# Minibinder design against a Mucilaginibacter SRPBCC family protein

A methionine, the middle one of three in a row, marks the site on this target, an SRPBCC family protein from Mucilaginibacter. It sits on a largely nonpolar helix, with neighbouring loops and strands completing the surface. The binder is a 63-residue, three-helix miniprotein. Everything said here about structure and binding comes from computational prediction, not measurement.

Target sequence: MTTFESKKVINASPEAVYGFLSDFNNHGQLMPDSVQNWSASYNEAGFTVQNTIKLSLRITERVENKAVNITAVDNPPFPVQLNWVLEADSDKTNVTFSITAELNMMMKLVASGPLQKLADHETESLESLMRIS

Starting binder: SDEEDEEFERALRLGFRLAREMKERGEVDDAELERFFAEVAALVALRYSPRLERLYERLKRAL

Co-folded model of the target and the binder:
């Protein structure tokens, strides 16, 4: 298992950040531009990449104001978990987002850069969104 | 960005080079290679870059 981690300080309380992250309907706003047809419920999400590859995610664990844990489901290209961890910092929140994937040697060479960039995109998008709202 | 695309292009070339070497040494079978192709296709699609898509197709064809 290989983990890619990104950290950001978010200018919002842990309650506000958790409220946003715990509802999968809100996550479409965090996705890169290549993600299309975001369709979600509170617990599950589906989307298409370039109108050809369909992917599905499920929130598997919520720890109030502290964590939202997500797994790829329905035959993903490779096993992957997405984890949001929140820690209070006065009136702000220290957020750690992690992508954990099962990658063989060939895929470690190909995927490490893109997956780290995706992790950074997620925290940057959250920071930008929570700053505005 | 152009820098991120260049990094991914280098990563694609390295990963496909390793895949070729492993295939030549008999260290991966056809099923493992097809899985590798599907996994790479998902990552390339997430970049949404025609330049990266063309590189991926060329590298896959040459393997």
């Amino acid at each position: 298992m290989t983990t890619f981690e990104s950290k950001k300080v978010i200018n919002a309380s842990p309650e506000a950040v958790y409220g946003f992250l715990s509802d999968f309907n809100n996550h479409g706003q965090l996705m890169p531009d290549s993600v299309q047809n975001w369709s979600a419920s509170y617990n599950e999400a589906g989307f298409t990449v370039q109108n050809t590859i369909k992917l599905s995610l499920r929130i598997t664990e919520r720890v109030e104001n502290k964590a939202v844990n997500i797994t790829a489901v329905d035959n993903p290209p490779f096993p992957v978990q997405l984890n949001w961890v929140l820690e209070a910092d006065s009136d702000k929140t220290n957020v750690t987002f992690s992508i954990t994937a099962e990658l063989n040697m060939m895929m470690k060479l190909v995927a490490s850069g893109p997956l780290q960039k995706l992790a950074d995109h997620e925290t940057e998008s959250l920071e930008s969104l929570m700053r505005i709202s | 960005s152009d820098e991120e695309d260049e990094e991914f292009e280098r990563a694609l070339r390295l990963g496909f080079r390793l895949a070729r070497e492993m295939k030549e040494r008999g260290e991966v079978d056809d099923a493992e290679l097809e899985r590798f192709f599907a996994e790479v296709a998902a990552l390339v699609a997430l970049r949404y870059s025609p330049r990266l898509e063309r590189l991926y197709e060329r590298l896959k064809r040459a393997l």

Each trial modifies the reference, meaning the best design so far. Residues belong to the binder unless identified as the target's.

Trial 1. Leu43→Ile makes the modelled interaction much stronger and is carried forward. In helix 2, leucine touches target Met107, Ala111 and Leu115. Isoleucine keeps the last two and adds target Phe78 and Pro114, while binder Ala11 leaves target Val110. The two side chains are equal in size, so branching nearer the backbone probably fits this nonpolar patch better.

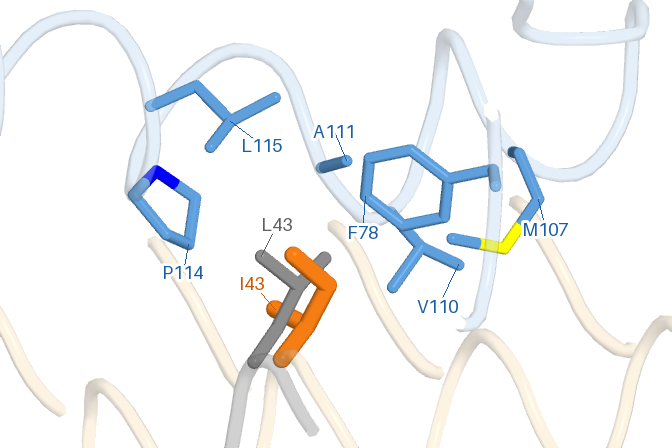
Leu43→Ile, with the old side chain gray, the new one orange, and target residues including Phe78, Ala111 and Pro114 blue. Throughout, dashed lines are the polar contacts of just the one model drawn; the text follows the consensus of the predictions, so the two can differ.

Trial 2. With Leu14→Ala + Gly15→Ala + Ala19→Tyr, the modelled interaction gets weaker. Along helix 1, Tyr19 keeps contact with target Met106 and hydrogen-bonds to target Asn104, but the new alanines hardly reach the target. Leu18 loses target Met105 and Leu109, and Phe36 loses target Met106, which may outweigh the new bond.

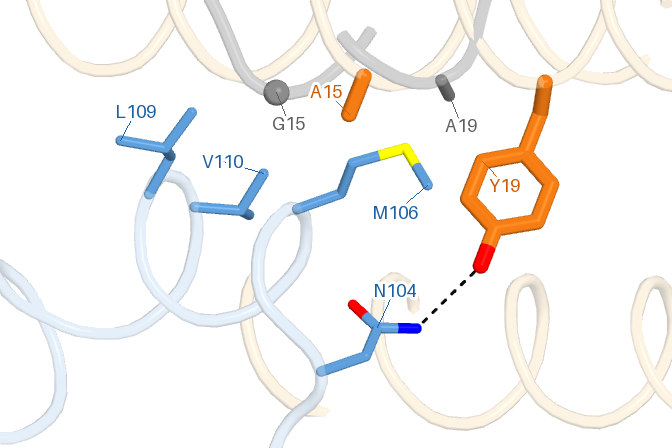
Ala19→Tyr + Gly15→Ala beside target Asn104, Met106, Leu109 and Val110.

Trial 3. Ala19→Tyr + Leu46→Ile + Tyr48→Phe greatly weakens the modelled interaction. The original residues meet target Met106, Val49 and Gln50 respectively, and the Leu46 backbone hydrogen-bonds to target Ser34. The variant cannot be placed reliably, so contacts cannot identify the cause.

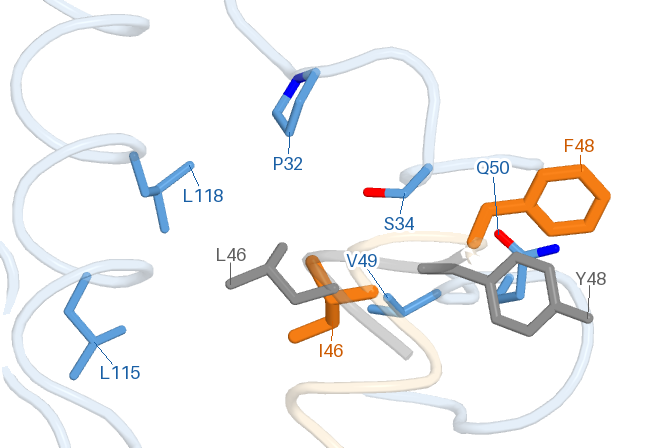
Leu46→Ile + Tyr48→Phe overlaid on the reference pose, near target Ser34, Val49 and Gln50.

Trial 4. Met22→Lys gives a weaker modelled interaction. Both side chains reach from helix 1 to target Met106, and Tyr48 gains target Ser34, so the contacts do not explain the decline. Charged lysine may be a poorer neighbour for a nonpolar methionine.

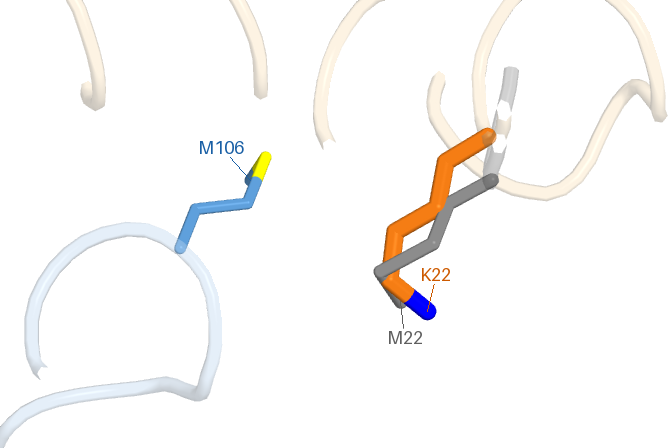
Met22→Lys next to target Met106.

Trial 5. Glu39→Gln strengthens the modelled interaction and joins the reference. This helix 2 residue still lies against target Phe78 and Met107, but now also touches target Pro77 and hydrogen-bonds to its backbone. An amide can donate a hydrogen bond to a carbonyl, as charged glutamate cannot, which plausibly helps. Arg47 also gains target Pro114.

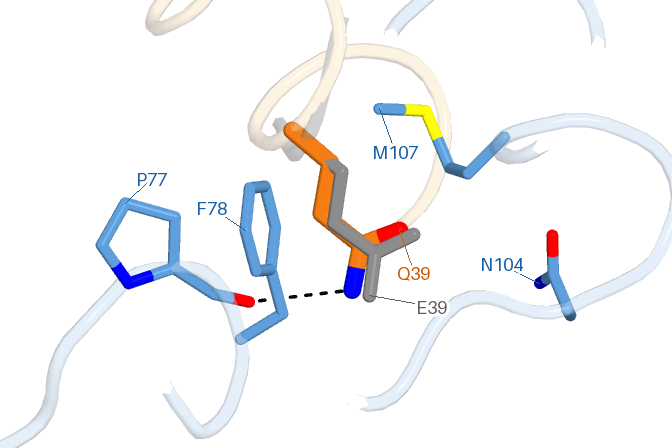
Glu39→Gln with target Pro77, Phe78, Asn104 and Met107.

Trial 6. After Met22→Lys + Arg47→Met + Ser49→Thr, the modelled interaction is stronger, and all three changes are kept. Met47, at the end of helix 2, retains target Pro114 and adds target Lys117, whose positive charge may have repelled arginine. Lys22 stays on target Met106, loop residue 49 makes no lasting contact in either form, and Ile43 loses target Leu115. Since Lys22 alone is unfavorable in trial 4, Met47 is a likely contributor, though it is not tested separately.

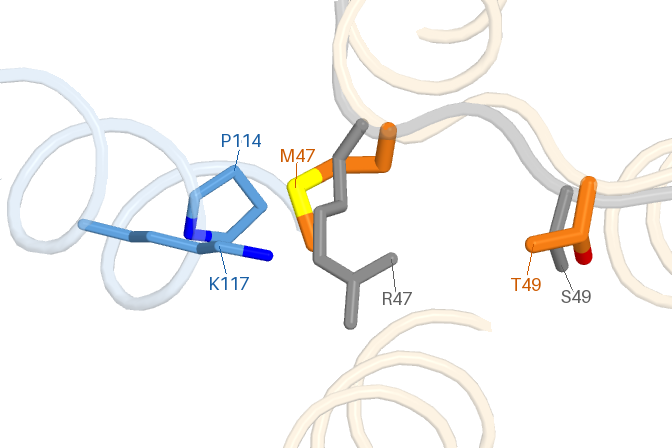
Arg47→Met + Ser49→Thr with target Pro114 and Lys117.

Trial 7. Tyr48→Trp leaves the modelled interaction essentially unchanged and is not kept. Either ring at this loop position rests on target Gln50, and the larger one finds no additional partner.

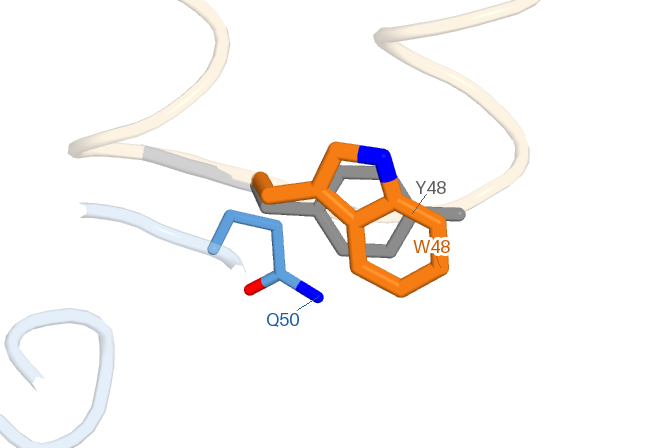
Tyr48→Trp beside target Gln50.

Trial 8. With Ala42→Pro, the modelled interaction holds about level, and the reference stands. This helix 2 position keeps target Pro77 and gains target Ile53, while neighbouring Ile43 loses target Phe78. Gain and loss may cancel.

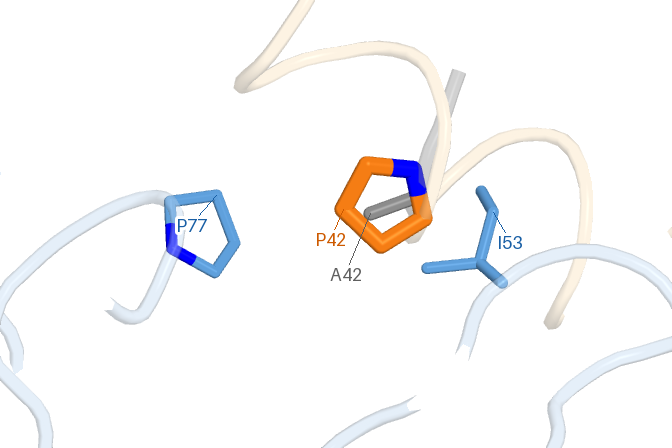
Ala42→Pro near target Ile53 and Pro77.

Trial 9. Glu4→Trp + Ile43→Phe + Ala45→Ser makes the modelled interaction much weaker. In helix 1, Trp4 trades a salt bridge to target Lys117 for packing against target Pro32, Lys117, Leu118 and His121, and Glu3 takes over the bridge. Phe43 keeps isoleucine's partners, while residue 45 moves from target Val49 to target Lys54. Phe8 and Leu12 leave target Val110, and Gln39 stops packing against target Pro77, suggesting that the added bulk shifts the binder.

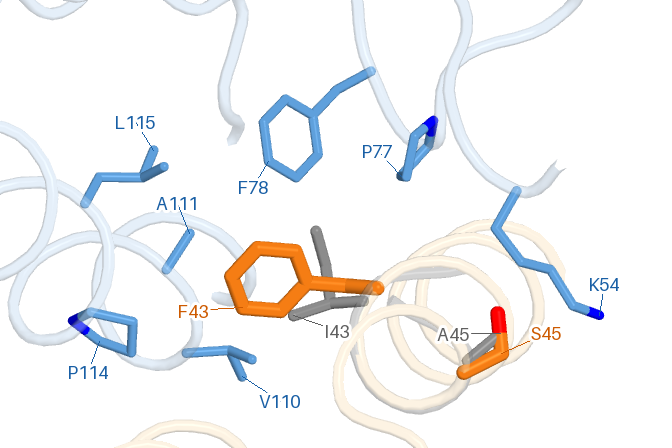
Ile43→Phe + Ala45→Ser, with the reference overlaid on the new pose, near target Lys54, Phe78, Val110 and Pro114.

Trial 10. Val28→Ile + Ala42→Pro + Tyr48→Trp makes little difference to the modelled interaction and is set aside. The larger loop residue Ile28 settles against target Met106, which valine only grazes, but Lys22 loses that same partner. Positions 42 and 48 keep their contacts, and Ile43 again loses target Phe78.

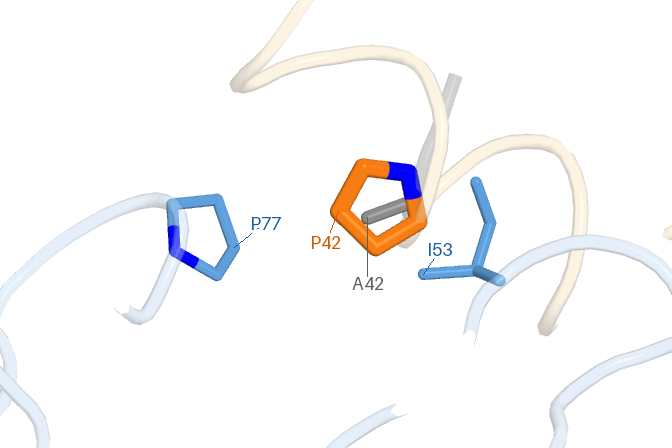
Ala42→Pro with target Ile53 and Pro77.

Trial 11. Under Leu14→Ala + Ala42→Pro + Tyr48→Trp, the modelled interaction stays about the same, so the reference remains. Residue 14 only brushes target Leu109 in either form, suggesting that its bulk matters little. Positions 42 and 48 still meet target Pro77 and Gln50, and Val40 gains target Met107 without evident benefit.

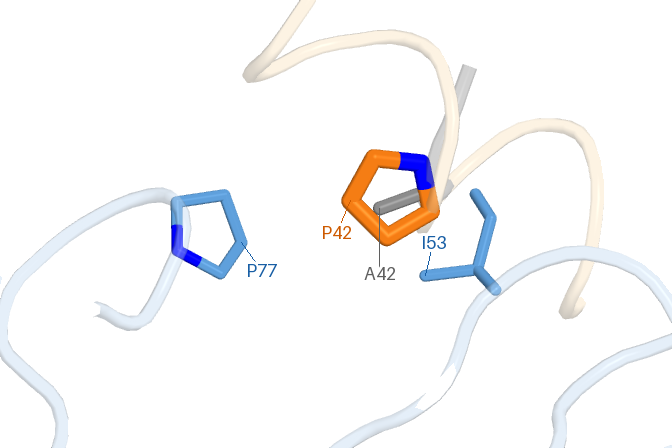
Ala42→Pro alongside target Ile53 and Pro77.

Trial 12. Asp2→Glu + Glu57→Arg + Ala62→Glu has no appreciable effect on the modelled interaction and is not adopted. These positions in helices 1 and 3 have no persistent target contact before or after, which probably explains their tolerance.

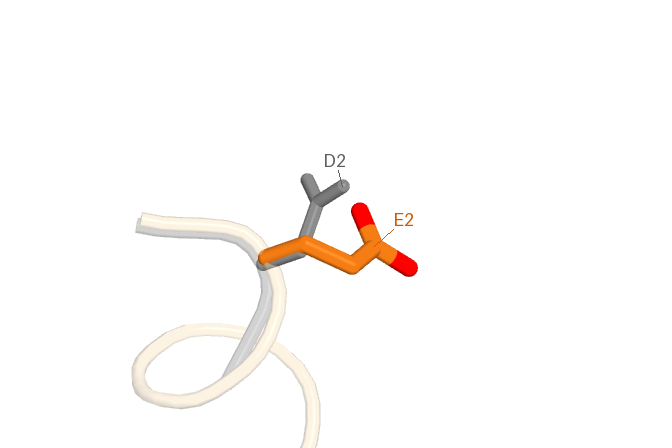
Asp2→Glu, with no target residue close enough to draw.

Trial 13. With Ile43→Asn + Met47→Phe + Tyr48→Glu, the modelled interaction becomes far weaker. In the reference, these positions cover target Phe78, Val110, Ala111, Pro114, Lys117 and Gln50. No dependable arrangement emerges for the variant. Burying polar asparagine in a nonpolar patch could be costly, but the other changes may also contribute.

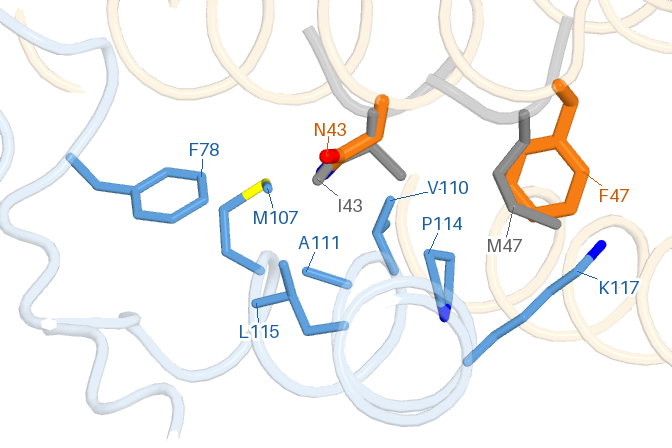
Ile43→Asn + Met47→Phe overlaid on the reference pose, near target Phe78, Val110, Pro114 and Lys117.

Trial 14. Tyr48→Phe weakens the modelled interaction. The ring keeps target Gln50 and adds target Ser34, while Ile43 exchanges target Val110 for target Leu115. Tyrosine and the tolerated tryptophan both carry a polar group, which may suit this polar edge, although neither shows a hydrogen bond to the target.

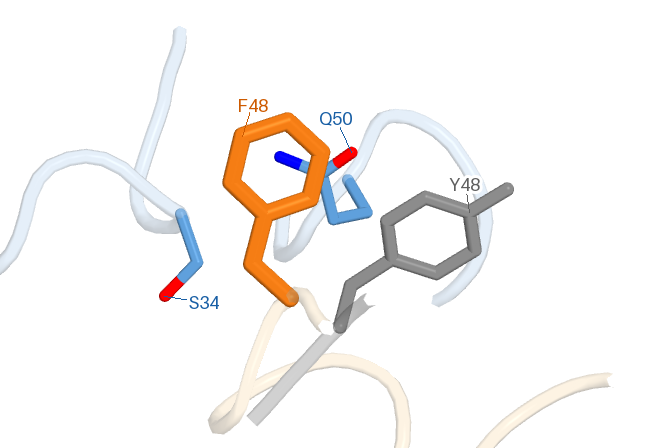
Tyr48→Phe beside target Ser34 and Gln50.

Trial 15. Gln39→Arg + Ile43→Leu + Tyr48→Phe yields a much weaker modelled interaction. Arg39 preserves glutamine's contacts, including the hydrogen bond, and Phe48 adds target Asp33 and Ser34. Leu43 swaps target Phe78 for target Leu115, and helix 1 loses contacts with target Met105, Leu109 and Val110. Trials 1 and 14 suggest that Leu43 and Phe48 both hurt, leaving arginine's own effect unknown.

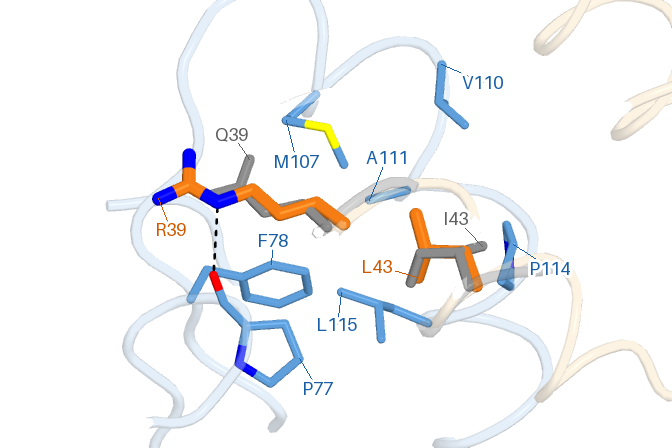
Ile43→Leu + Gln39→Arg among target Pro77, Phe78, Met107, Val110 and Leu115.

Trial 16. On making Gln39→Met, the modelled interaction gets weaker. Methionine keeps target Phe78 and Met107 and reaches target Val110, but gives up both packing and hydrogen bonding with target Pro77. Ile43 also loses target Phe78 and Val110. New contacts from Val28 and Glu32 to target Met106, and a Glu32 hydrogen bond to target Asn104, apparently do not compensate.

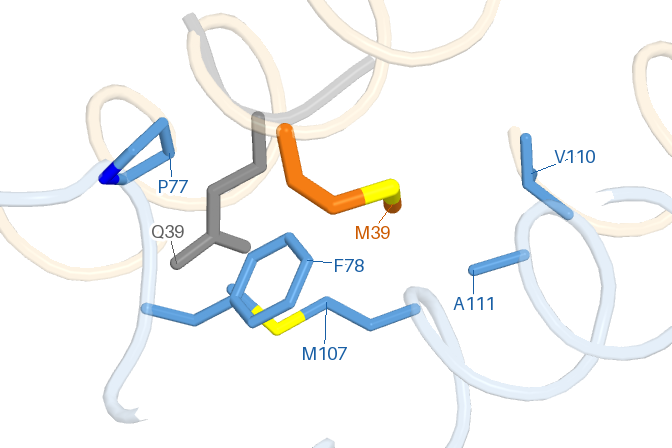
Gln39→Met with target Pro77, Phe78, Met107 and Val110.

Trial 17. Phe36→Trp sharply weakens the modelled interaction. From helix 2, phenylalanine spans target Met106, Met107 and Val110, whereas tryptophan holds only the methionines. Leu12 loses target Val110 and Leu18 loses target Met105 and Met106, although Leu14 gains target Leu109 and Ile43 gains target Leu115. The larger ring probably disturbs how helix 1 sits against the target.

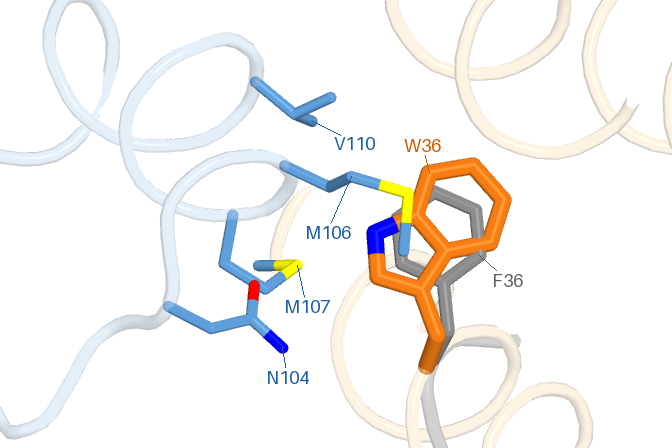
Phe36→Trp near target Asn104, Met106, Met107 and Val110.

The best design overall comes from trial 6 and carries Met22→Lys + Glu39→Gln + Leu43→Ile + Arg47→Met + Ser49→Thr. Its modelled interaction is much stronger than the starting binder's, and its interface is predicted with confidence.

Final binder: SDEEDEEFERALRLGFRLAREKKERGEVDDAELERFFAQVAAIVALMYTPRLERLYERLKRAL

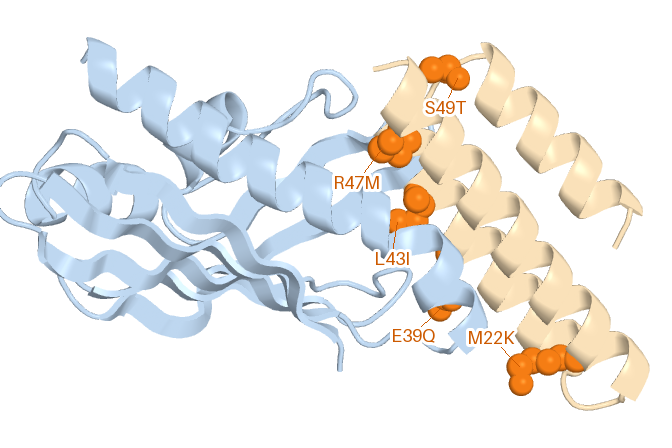
The final complex, with the target pale blue, the binder pale orange and side chains that differ from the start as orange spheres.

The predictions favor a binder that covers the target's nonpolar helix with closely fitted side chains. Helix 2 supplies the core: phenylalanine at 36 against target Met106, Met107 and Val110, isoleucine at 43 between target Phe78 and Pro114, and glutamine at 39 to hydrogen-bond with the backbone of target Pro77. Helix 1 adds nonpolar packing through Phe8, Leu12 and Leu18.

At the edges, the favored design places Glu4 and uncharged Met47 by target Lys117, keeps the Leu46 backbone bond to target Ser34, and offers target Gln50 a tyrosine at 48, where tryptophan serves about as well. The predictions argue against tryptophan at 36, methionine at 39, leucine at 43, phenylalanine at 48 and lysine introduced alone at 22. Phenylalanine and asparagine at 43 are also suspect, though tested only in combinations. Added contacts tend to bring no predicted benefit when they cost Leu18 its hold on the target helix.